# A minibinder for a Hymenobacter STAS/SEC14 domain-containing protein

The target is a STAS/SEC14 domain-containing protein from Hymenobacter sp. CRA2, possibly a single domain of it.

Target sequence: MVNLRATFEQVLRMLVRQGTGKVLIDRRLLHAMSEEEQQWITTQWLPRAMAEGGYRYAAWLPSRNVMTRLAAQQVVARVASRGPVYRLCETEAEAIAWLSSQP

Starting binder sequence: DDDDDGFKFPPDFIIIINIISASEATIILRRRNNNDDLLIPFSDSSVLLDNFESQLDVFLRDVPDDVAAELREIFRDEFRRFIRLFRRLRQ

A model of the two together, with the target as the first chain:
Amino acid sequence: MVNLRATFEQVLRMLVRQGTGKVLIDRRLLHAMSEEEQQWITTQWLPRAMAEGGYRYAAWLPSRNVMTRLAAQQVVARVASRGPVYRLCETEAEAIAWLSSQP
Amino acid sequence: DDDDDGFKFPPDFIIIINIISASEATIILRRRNNNDDLLIPFSDSSVLLDNFESQLDVFLRDVPDDVAAELREIFRDEFRRFIRLFRRLRQ
Repeated sequence: MVNLRATFEQVLRMLVRQGTGKVLIDRRLLHAMSEEEQQWITTQWLPRAMAEGGYRYAAWLPSRNVMTRLAAQQVVARVASRGPVYRLCETEAEAIAWLSSQP
Repeated sequence: DDDDDGFKFPPDFIIIINIISASEATIILRRRNNNDDLLIPFSDSSVLLDNFESQLDVFLRDVPDDVAAELREIFRDEFRRFIRLFRRLRQ
């Protein structure tokens, strides 16, 4: 839990340094995520990443676990009007190509 | 601790967050054009530090020397800040 939040804070610093607002989110090894961490990301980190880091585009490599993948799609739909533009991609190459095609 | 206002990474850098479990995630920077990776260290072990410096040499090999020198210091500073933050949050 602490490592996950510290990692997200560092991603925010990287977003500020990079300036493109683009992140590839690799969840292929993720089996499940706690509700506590998911809520912290969406309610605490995400607004700051958008406002301070210019976070605009997220390419997701979805979890191999079907239920985890469906849950993530529901979260994305829930925050879609208040979050970055999201894209579900099947491969790293697809994700990188999509991010590169954004402004 | 803010020494490099306004300096930006090259635009071909891609920020990757690899979420492994509820308690573990890692950050990778990838060069779009040549697929080189830089794993941002999550501890100060000698193995991770040696790998980080080795990765930096490859990661920046086609960047002009003066820009590369600035990027090396920026990445080292970010690593030090991340380690300090990580230690603080564990207390």

All structures and binding effects described here are computed predictions, with no experimental measurement behind them.

## The binder's strands and their surroundings

The first variant carries I27V, in the binder's second strand, and the modelled interaction gets stronger. Ile27 rests against the target's Thr7, Gln10 and Val11, which the shorter valine only grazes. Meanwhile binder Ile19 reaches target Leu4, Ile20 reaches Leu29, and Ala22 forms a backbone hydrogen bond with Leu4. Removing a methyl group may let the neighbouring strand settle closer. This variant becomes the baseline.

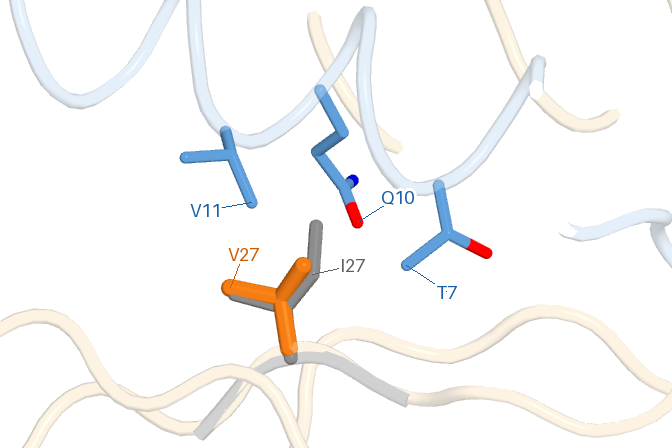
I27V beside target Thr7, Gln10 and Val11, with the old side chain gray, the new one orange and target residues blue. Throughout, dashed lines are the polar contacts of just the one model drawn; the text follows the consensus of the predictions, so the two can differ.

With I17L, in the first strand, the modelled interaction weakens. Leucine keeps the backbone hydrogen bonds to the target's Leu24 and Asp26 and still meets Phe8 and Val11, but loses Thr7 and Ile25. The recently gained contacts with Leu4 and Leu29 also vanish. Isoleucine branches next to the backbone, a shape that favors strands and probably fits better here. Ile17 stays.

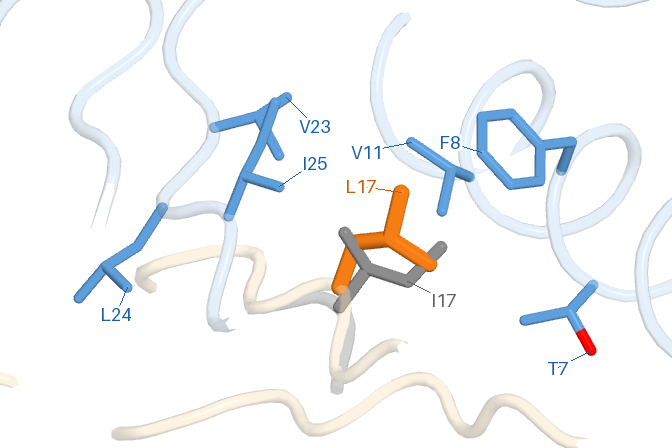
I17L among target Thr7, Phe8, Val11, Val23, Leu24 and Ile25.

Pairing F13T in the first strand with F79V in the second helix strengthens the modelled interaction. Phe13 only brushes the target's Gln18, whereas Thr13 hydrogen-bonds to it through the backbone. Position 79 has no lasting target contact with either side chain, and elsewhere binder Ile14 gains target Leu99. Neither aromatic ring seems needed, though the credit cannot be divided between the swaps. Both enter the baseline.

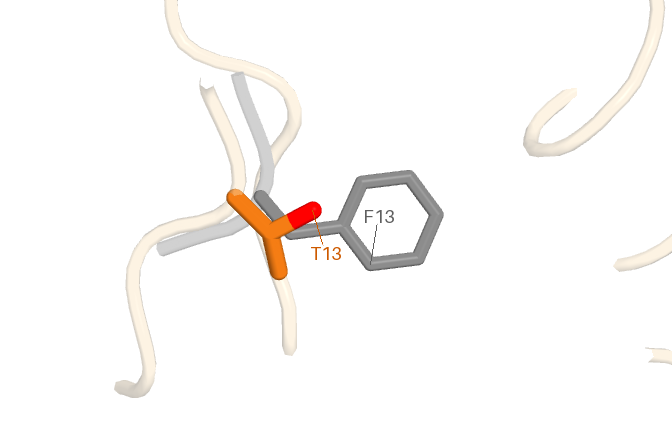
F13T, with no target residue near enough to be drawn.

The first-strand swaps I14H and S21W together make the modelled interaction much weaker. His14 lies against the target's Ile96 instead of Leu99, and Trp21, like the serine before it, makes only glancing contact near Leu30. Binder Ile17 loses Thr7 and Ile25, and Ile19 loses Phe8. A polar ring on a hydrophobic patch, or a bulky one that shifts the strand, could be responsible. Neither is kept.

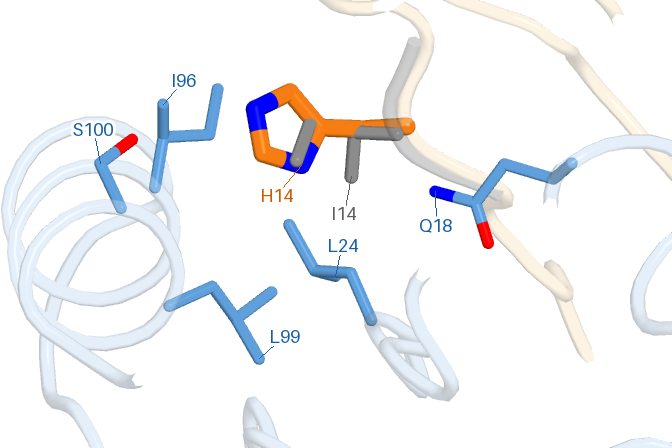
I14H with target Gln18, Leu24, Ile96, Leu99 and Ser100.

I15L, in the same strand, leaves the modelled interaction about the same. Leucine gives up the target's Gln18 but retains Met14, Leu15 and the backbone bond to Leu24. An aliphatic side chain of equal size apparently serves here, although the baseline keeps isoleucine.

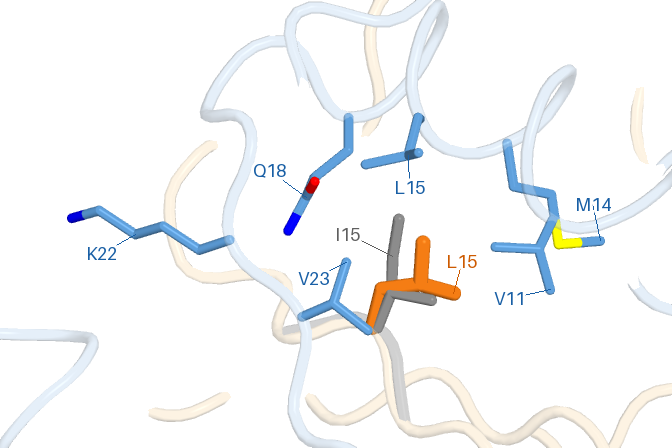
I15L amid target Val11, Met14, Leu15, Gln18, Lys22 and Val23.

## Around the target's Arg13 and Arg17

Combining D3N in the binder's opening loop with R81K in its second helix has no clear effect on the modelled interaction. Asp3 makes a backbone hydrogen bond to the target's Arg17, which Asn3 merely skims. Arg81 sits against the similarly charged target Arg13, while Lys81 has no persistent contact. The lost contacts may be unimportant, or offset by reduced repulsion. The baseline stands.

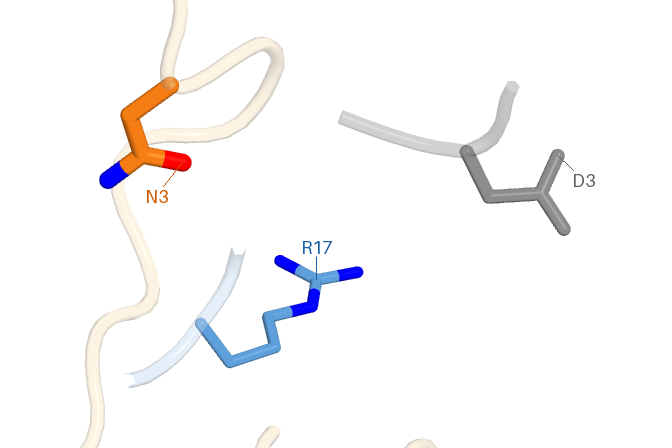
D3N near target Arg17, with the old binder superimposed on the new pose.

The modelled interaction gets weaker when I15V in the first strand accompanies R81E in the second helix. Val15 holds the target's Met14 and Gln18 and the backbone bond to Leu24, but falls short of Leu15. Glu81 might be expected to attract target Arg13, yet forms no stable contact. Lost hydrophobic packing is a plausible cause, though the swaps are not separated. Both are dropped.

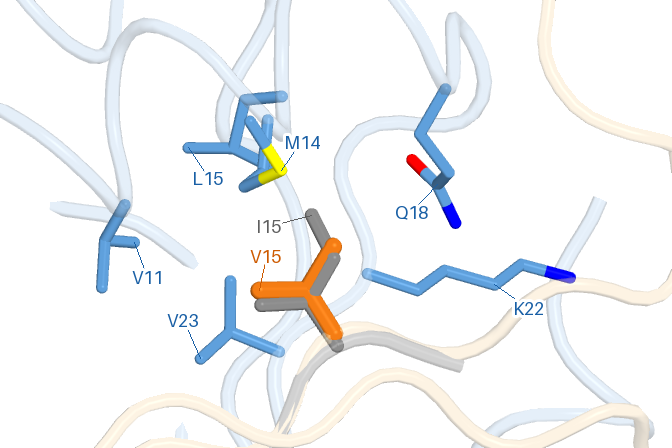
I15V with target Val11, Met14, Leu15, Gln18, Lys22 and Val23.

On its own, R81K leaves the modelled interaction essentially unchanged. Lysine preserves the positive charge but has only fleeting contact with the target's Arg13, against which the arginine lies. That close approach appears to be neither much help nor much hindrance, and Arg81 remains.

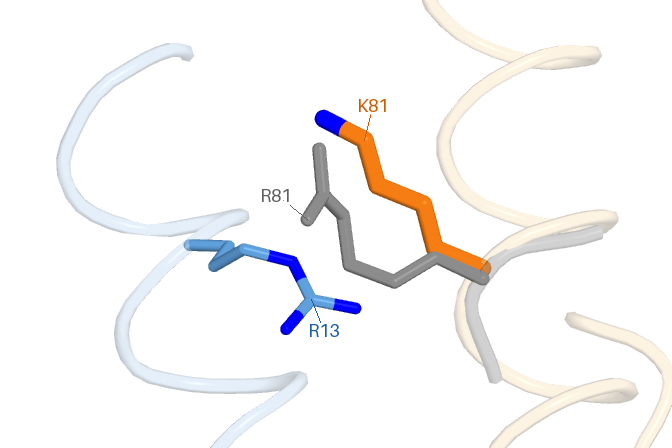
R81K next to target Arg13.

A variant with V79A and I83L, both in the second helix, also holds the modelled interaction level. Neither position engages the target consistently before or after, although binder Val27 picks up target Met14. Modest aliphatic changes away from the contact surface seem to be tolerated. Neither is adopted.

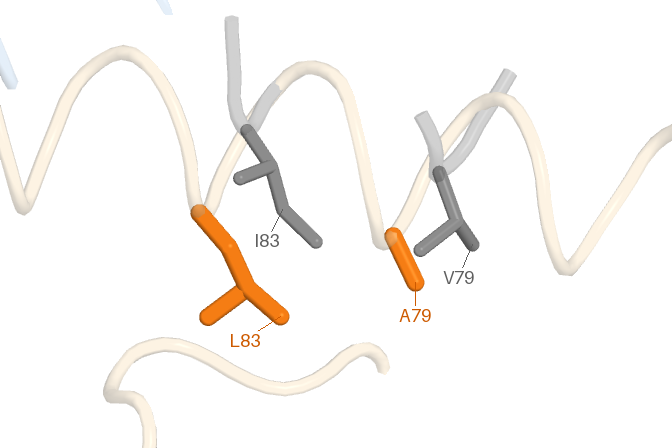
V79A and I83L, with no target residue close enough to appear.

Reversing a charge on that helix with E78R makes little difference to the modelled interaction. Glu78 forms a salt bridge with the target's Arg13 and touches Met14. Arg78 instead lies against Arg13, like charge to like, and makes a hydrogen bond involving the backbone with target Gln10, while binder Arg81 is no longer close to Arg13. These changes may cancel, or the salt bridge may be worth little. Glu78 is retained.

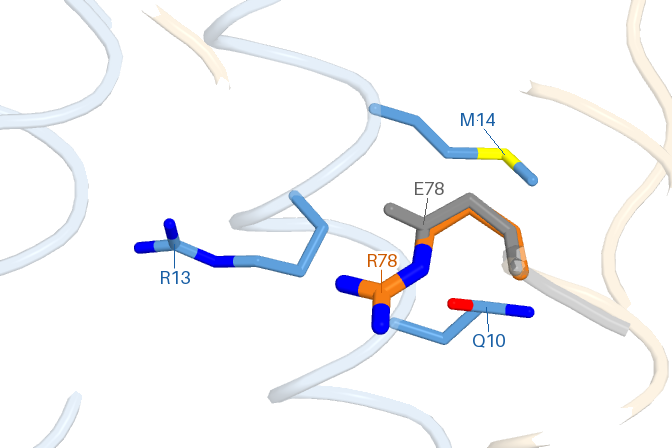
E78R facing target Gln10, Arg13 and Met14.

With K8Q in the opening loop and F82I in the second helix, the modelled interaction is neither stronger nor weaker. Gln8 stays against the target's Arg17 but lacks lysine's hydrogen bond to the Val16 backbone. Phe82 covers target Ala6, Thr7 and Gln10, whereas Ile82 just grazes Val2 and Gln10. The contacts do not explain why these losses cost so little. The baseline is unchanged.

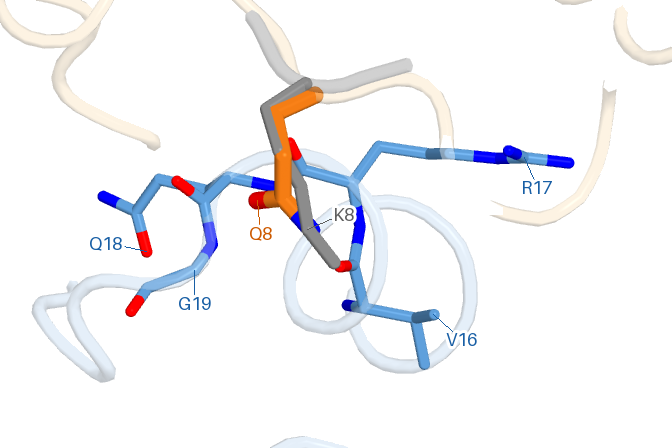
K8Q alongside target Val16, Arg17, Gln18 and Gly19.

## Hydrophobic contacts and their neighbours

I19Y, in the first strand, gives a modelled interaction much like the baseline's. Tyrosine keeps the target's Phe8 and Leu30 and the backbone bond to Asp26, exchanging Met33 for Leu4, Ile25 and Arg27. However, binder Ile17 loses Thr7 and Ile25, and Ala25 loses Thr7. The ring seems to find room by redistributing contacts, and it is not carried forward.

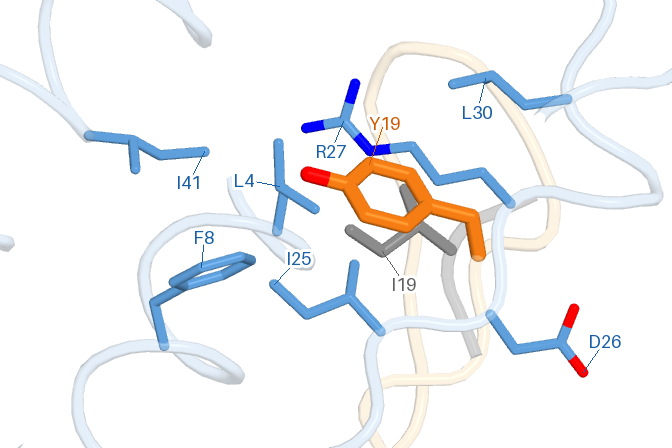
I19Y surrounded by target Leu4, Phe8, Ile25, Asp26, Arg27 and Leu30.

The next variant joins I40M, in a loop, to L85E, in the second helix, and the modelled interaction strengthens. Ile40 touches the target's Gln10 and Met14, and Met40 only Met14. Position 85 remains at the fringe of target Ala6, while binder Ile17 trades Thr7 and Phe8 for Val23. These contacts offer no clear explanation. Flexible methionine may fit more easily, or glutamate may suit a largely exposed site. Both swaps join the baseline.

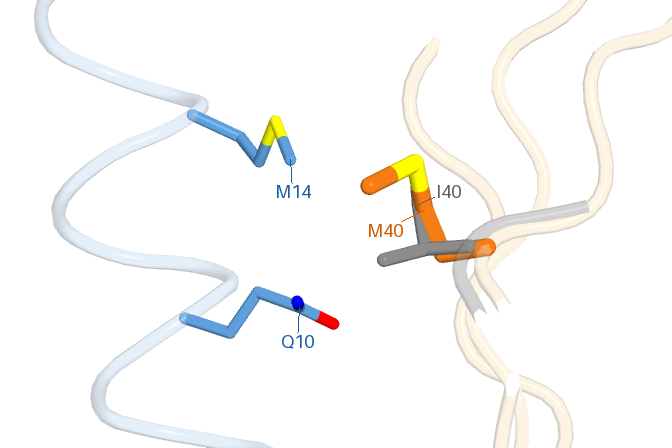
I40M near target Gln10 and Met14.

Adding I20V in the first strand and I74M in the second helix barely moves the modelled interaction. Val20 settles against the target's Leu29, which Ile20 only brushes, and Met74 adds Met14 to the existing contact with Arg17. Binder Ile17 recovers Thr7, Phe8 and Ile25, but Met40 loses Met14 and Asp5 loses its salt bridge to Arg17. Gains and losses may balance, and neither swap is kept.

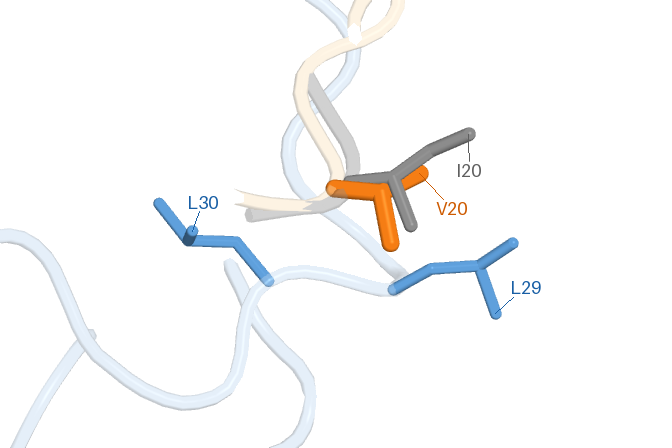
I20V beside target Leu29 and Leu30.

F7H in the opening loop, together with F86Y in the second helix, yields no appreciable change in the modelled interaction. His7 preserves Phe7's hydrogen bond to the target's Arg17, understandably for a bond made through the backbone. Neither ring at position 86 holds a target contact. Binder Asp5 again loses its salt bridge, suggesting that it is dispensable. The baseline keeps both phenylalanines.

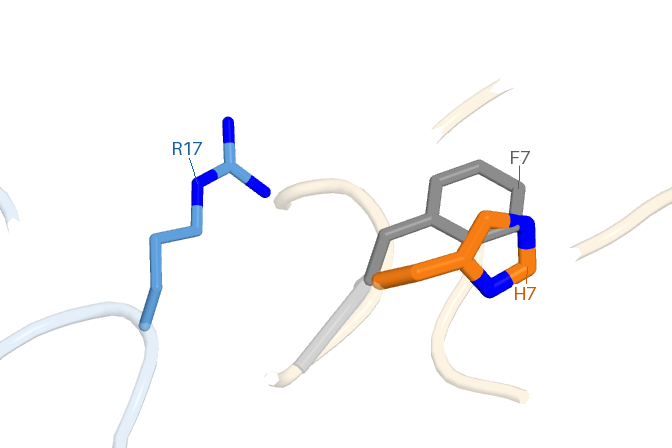
F7H next to target Arg17.

## The strand faces toward the target's helices

Introducing I15Y in the first strand and R30F in the second makes the modelled interaction far weaker. In the baseline, Ile15 nestles against the target's Met14, Leu15 and Gln18, and Arg30 forms a salt bridge with Glu92. The variant cannot be placed on the target reliably, so its contacts are unknown. Tyrosine may crowd an aliphatic site, and phenylalanine cannot pair with a carboxylate. Both are discarded.

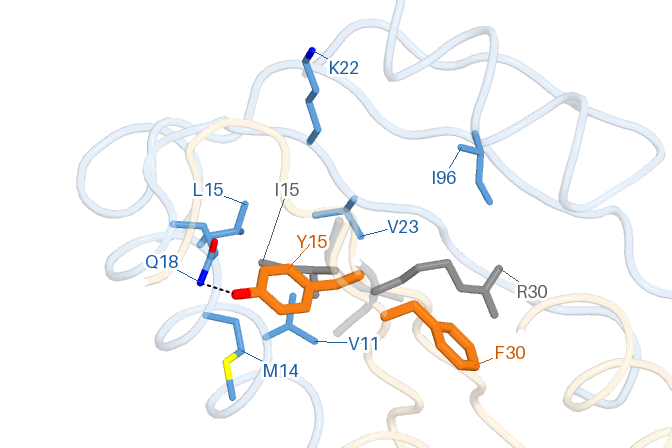
I15Y and R30F, shown with target Val11, Met14, Leu15, Gln18, Lys22, Val23 and Ile96.

The single swap R30W weakens the modelled interaction. Tryptophan leans on the target's Ile96, but the salt bridge to Glu92 is gone. The new hydrophobic contact apparently does not replace that charge pairing, a loss that may also have contributed in the phenylalanine variant. Arg30 stays.

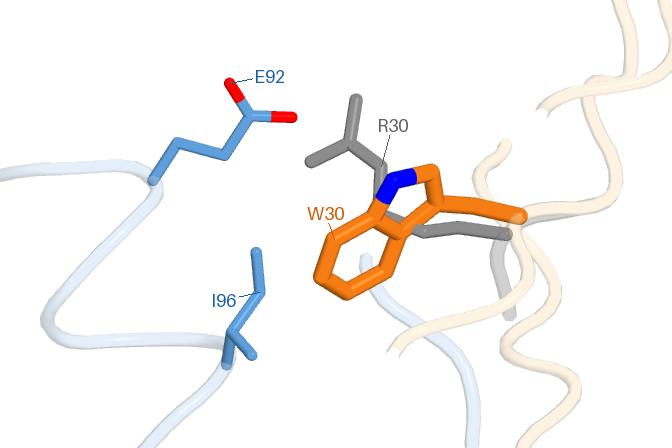
R30W near target Glu92 and Ile96.

After A25L, in the second strand, the modelled interaction is roughly as strong as before. Alanine touches the target's Thr7, and leucine extends to Leu4 and Phe8 as well. Binder Ala22 gains a backbone bond to Leu4, while Ile19 loses Met33. There seems to be space for a larger side chain but little reward for filling it, so Ala25 remains.

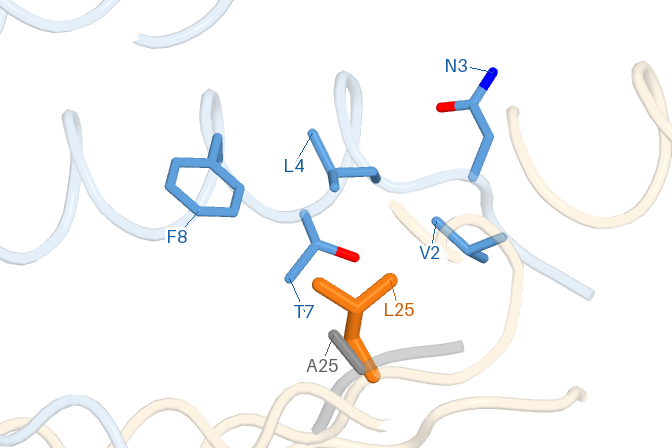
A25L with target Val2, Asn3, Leu4, Thr7 and Phe8.

## What the target wants from a binder

The best design carries F13T, I27V, I40M, F79V and L85E. Its modelled interaction is much stronger than the starting design's, and its interface is predicted with confidence.

Final binder sequence: DDDDDGFKFPPDTIIIINIISASEATVILRRRNNNDDLLMPFSDSSVLLDNFESQLDVFLRDVPDDVAAELREIFRDEVRRFIREFRRLRQ

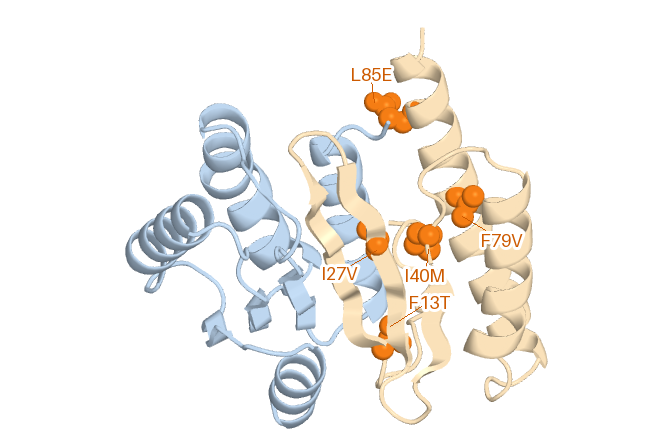
The whole final complex, with the target pale blue, the binder pale orange and the side chains that differ from the start as orange spheres.

The predictions favor a binder strand whose positions 15, 17 and 19 make backbone hydrogen bonds to the target's Leu24 and Asp26 while presenting hydrophobic side chains. Position 15 suits isoleucine or leucine against target Met14 and Leu15. Position 17 prefers isoleucine to leucine beside Val11, and position 19 accepts isoleucine or tyrosine against Phe8 and Leu30. In the next strand, valine is favored over isoleucine at 27, and arginine at 30 pairs with target Glu92.

Binder Phe9, against target Met14, Arg17 and Gln18, and Arg32, against Ile96 and Ser100, extend the interface, though neither is varied. Thr13, Val79, Met40 and Glu85 are favored only as the pairs in which they arrive. The opening loop and second helix tolerate many swaps, and individual salt bridges to the target's arginines seem to matter less than the one to Glu92.

The predictions argue against leucine at 17 and an aromatic replacement for Arg30. They also caution against valine or tyrosine at 15, histidine at 14, tryptophan at 21 and glutamate at 81, although each appears only alongside another swap. Extra bulk and extra contacts do not by themselves strengthen predicted binding to this target.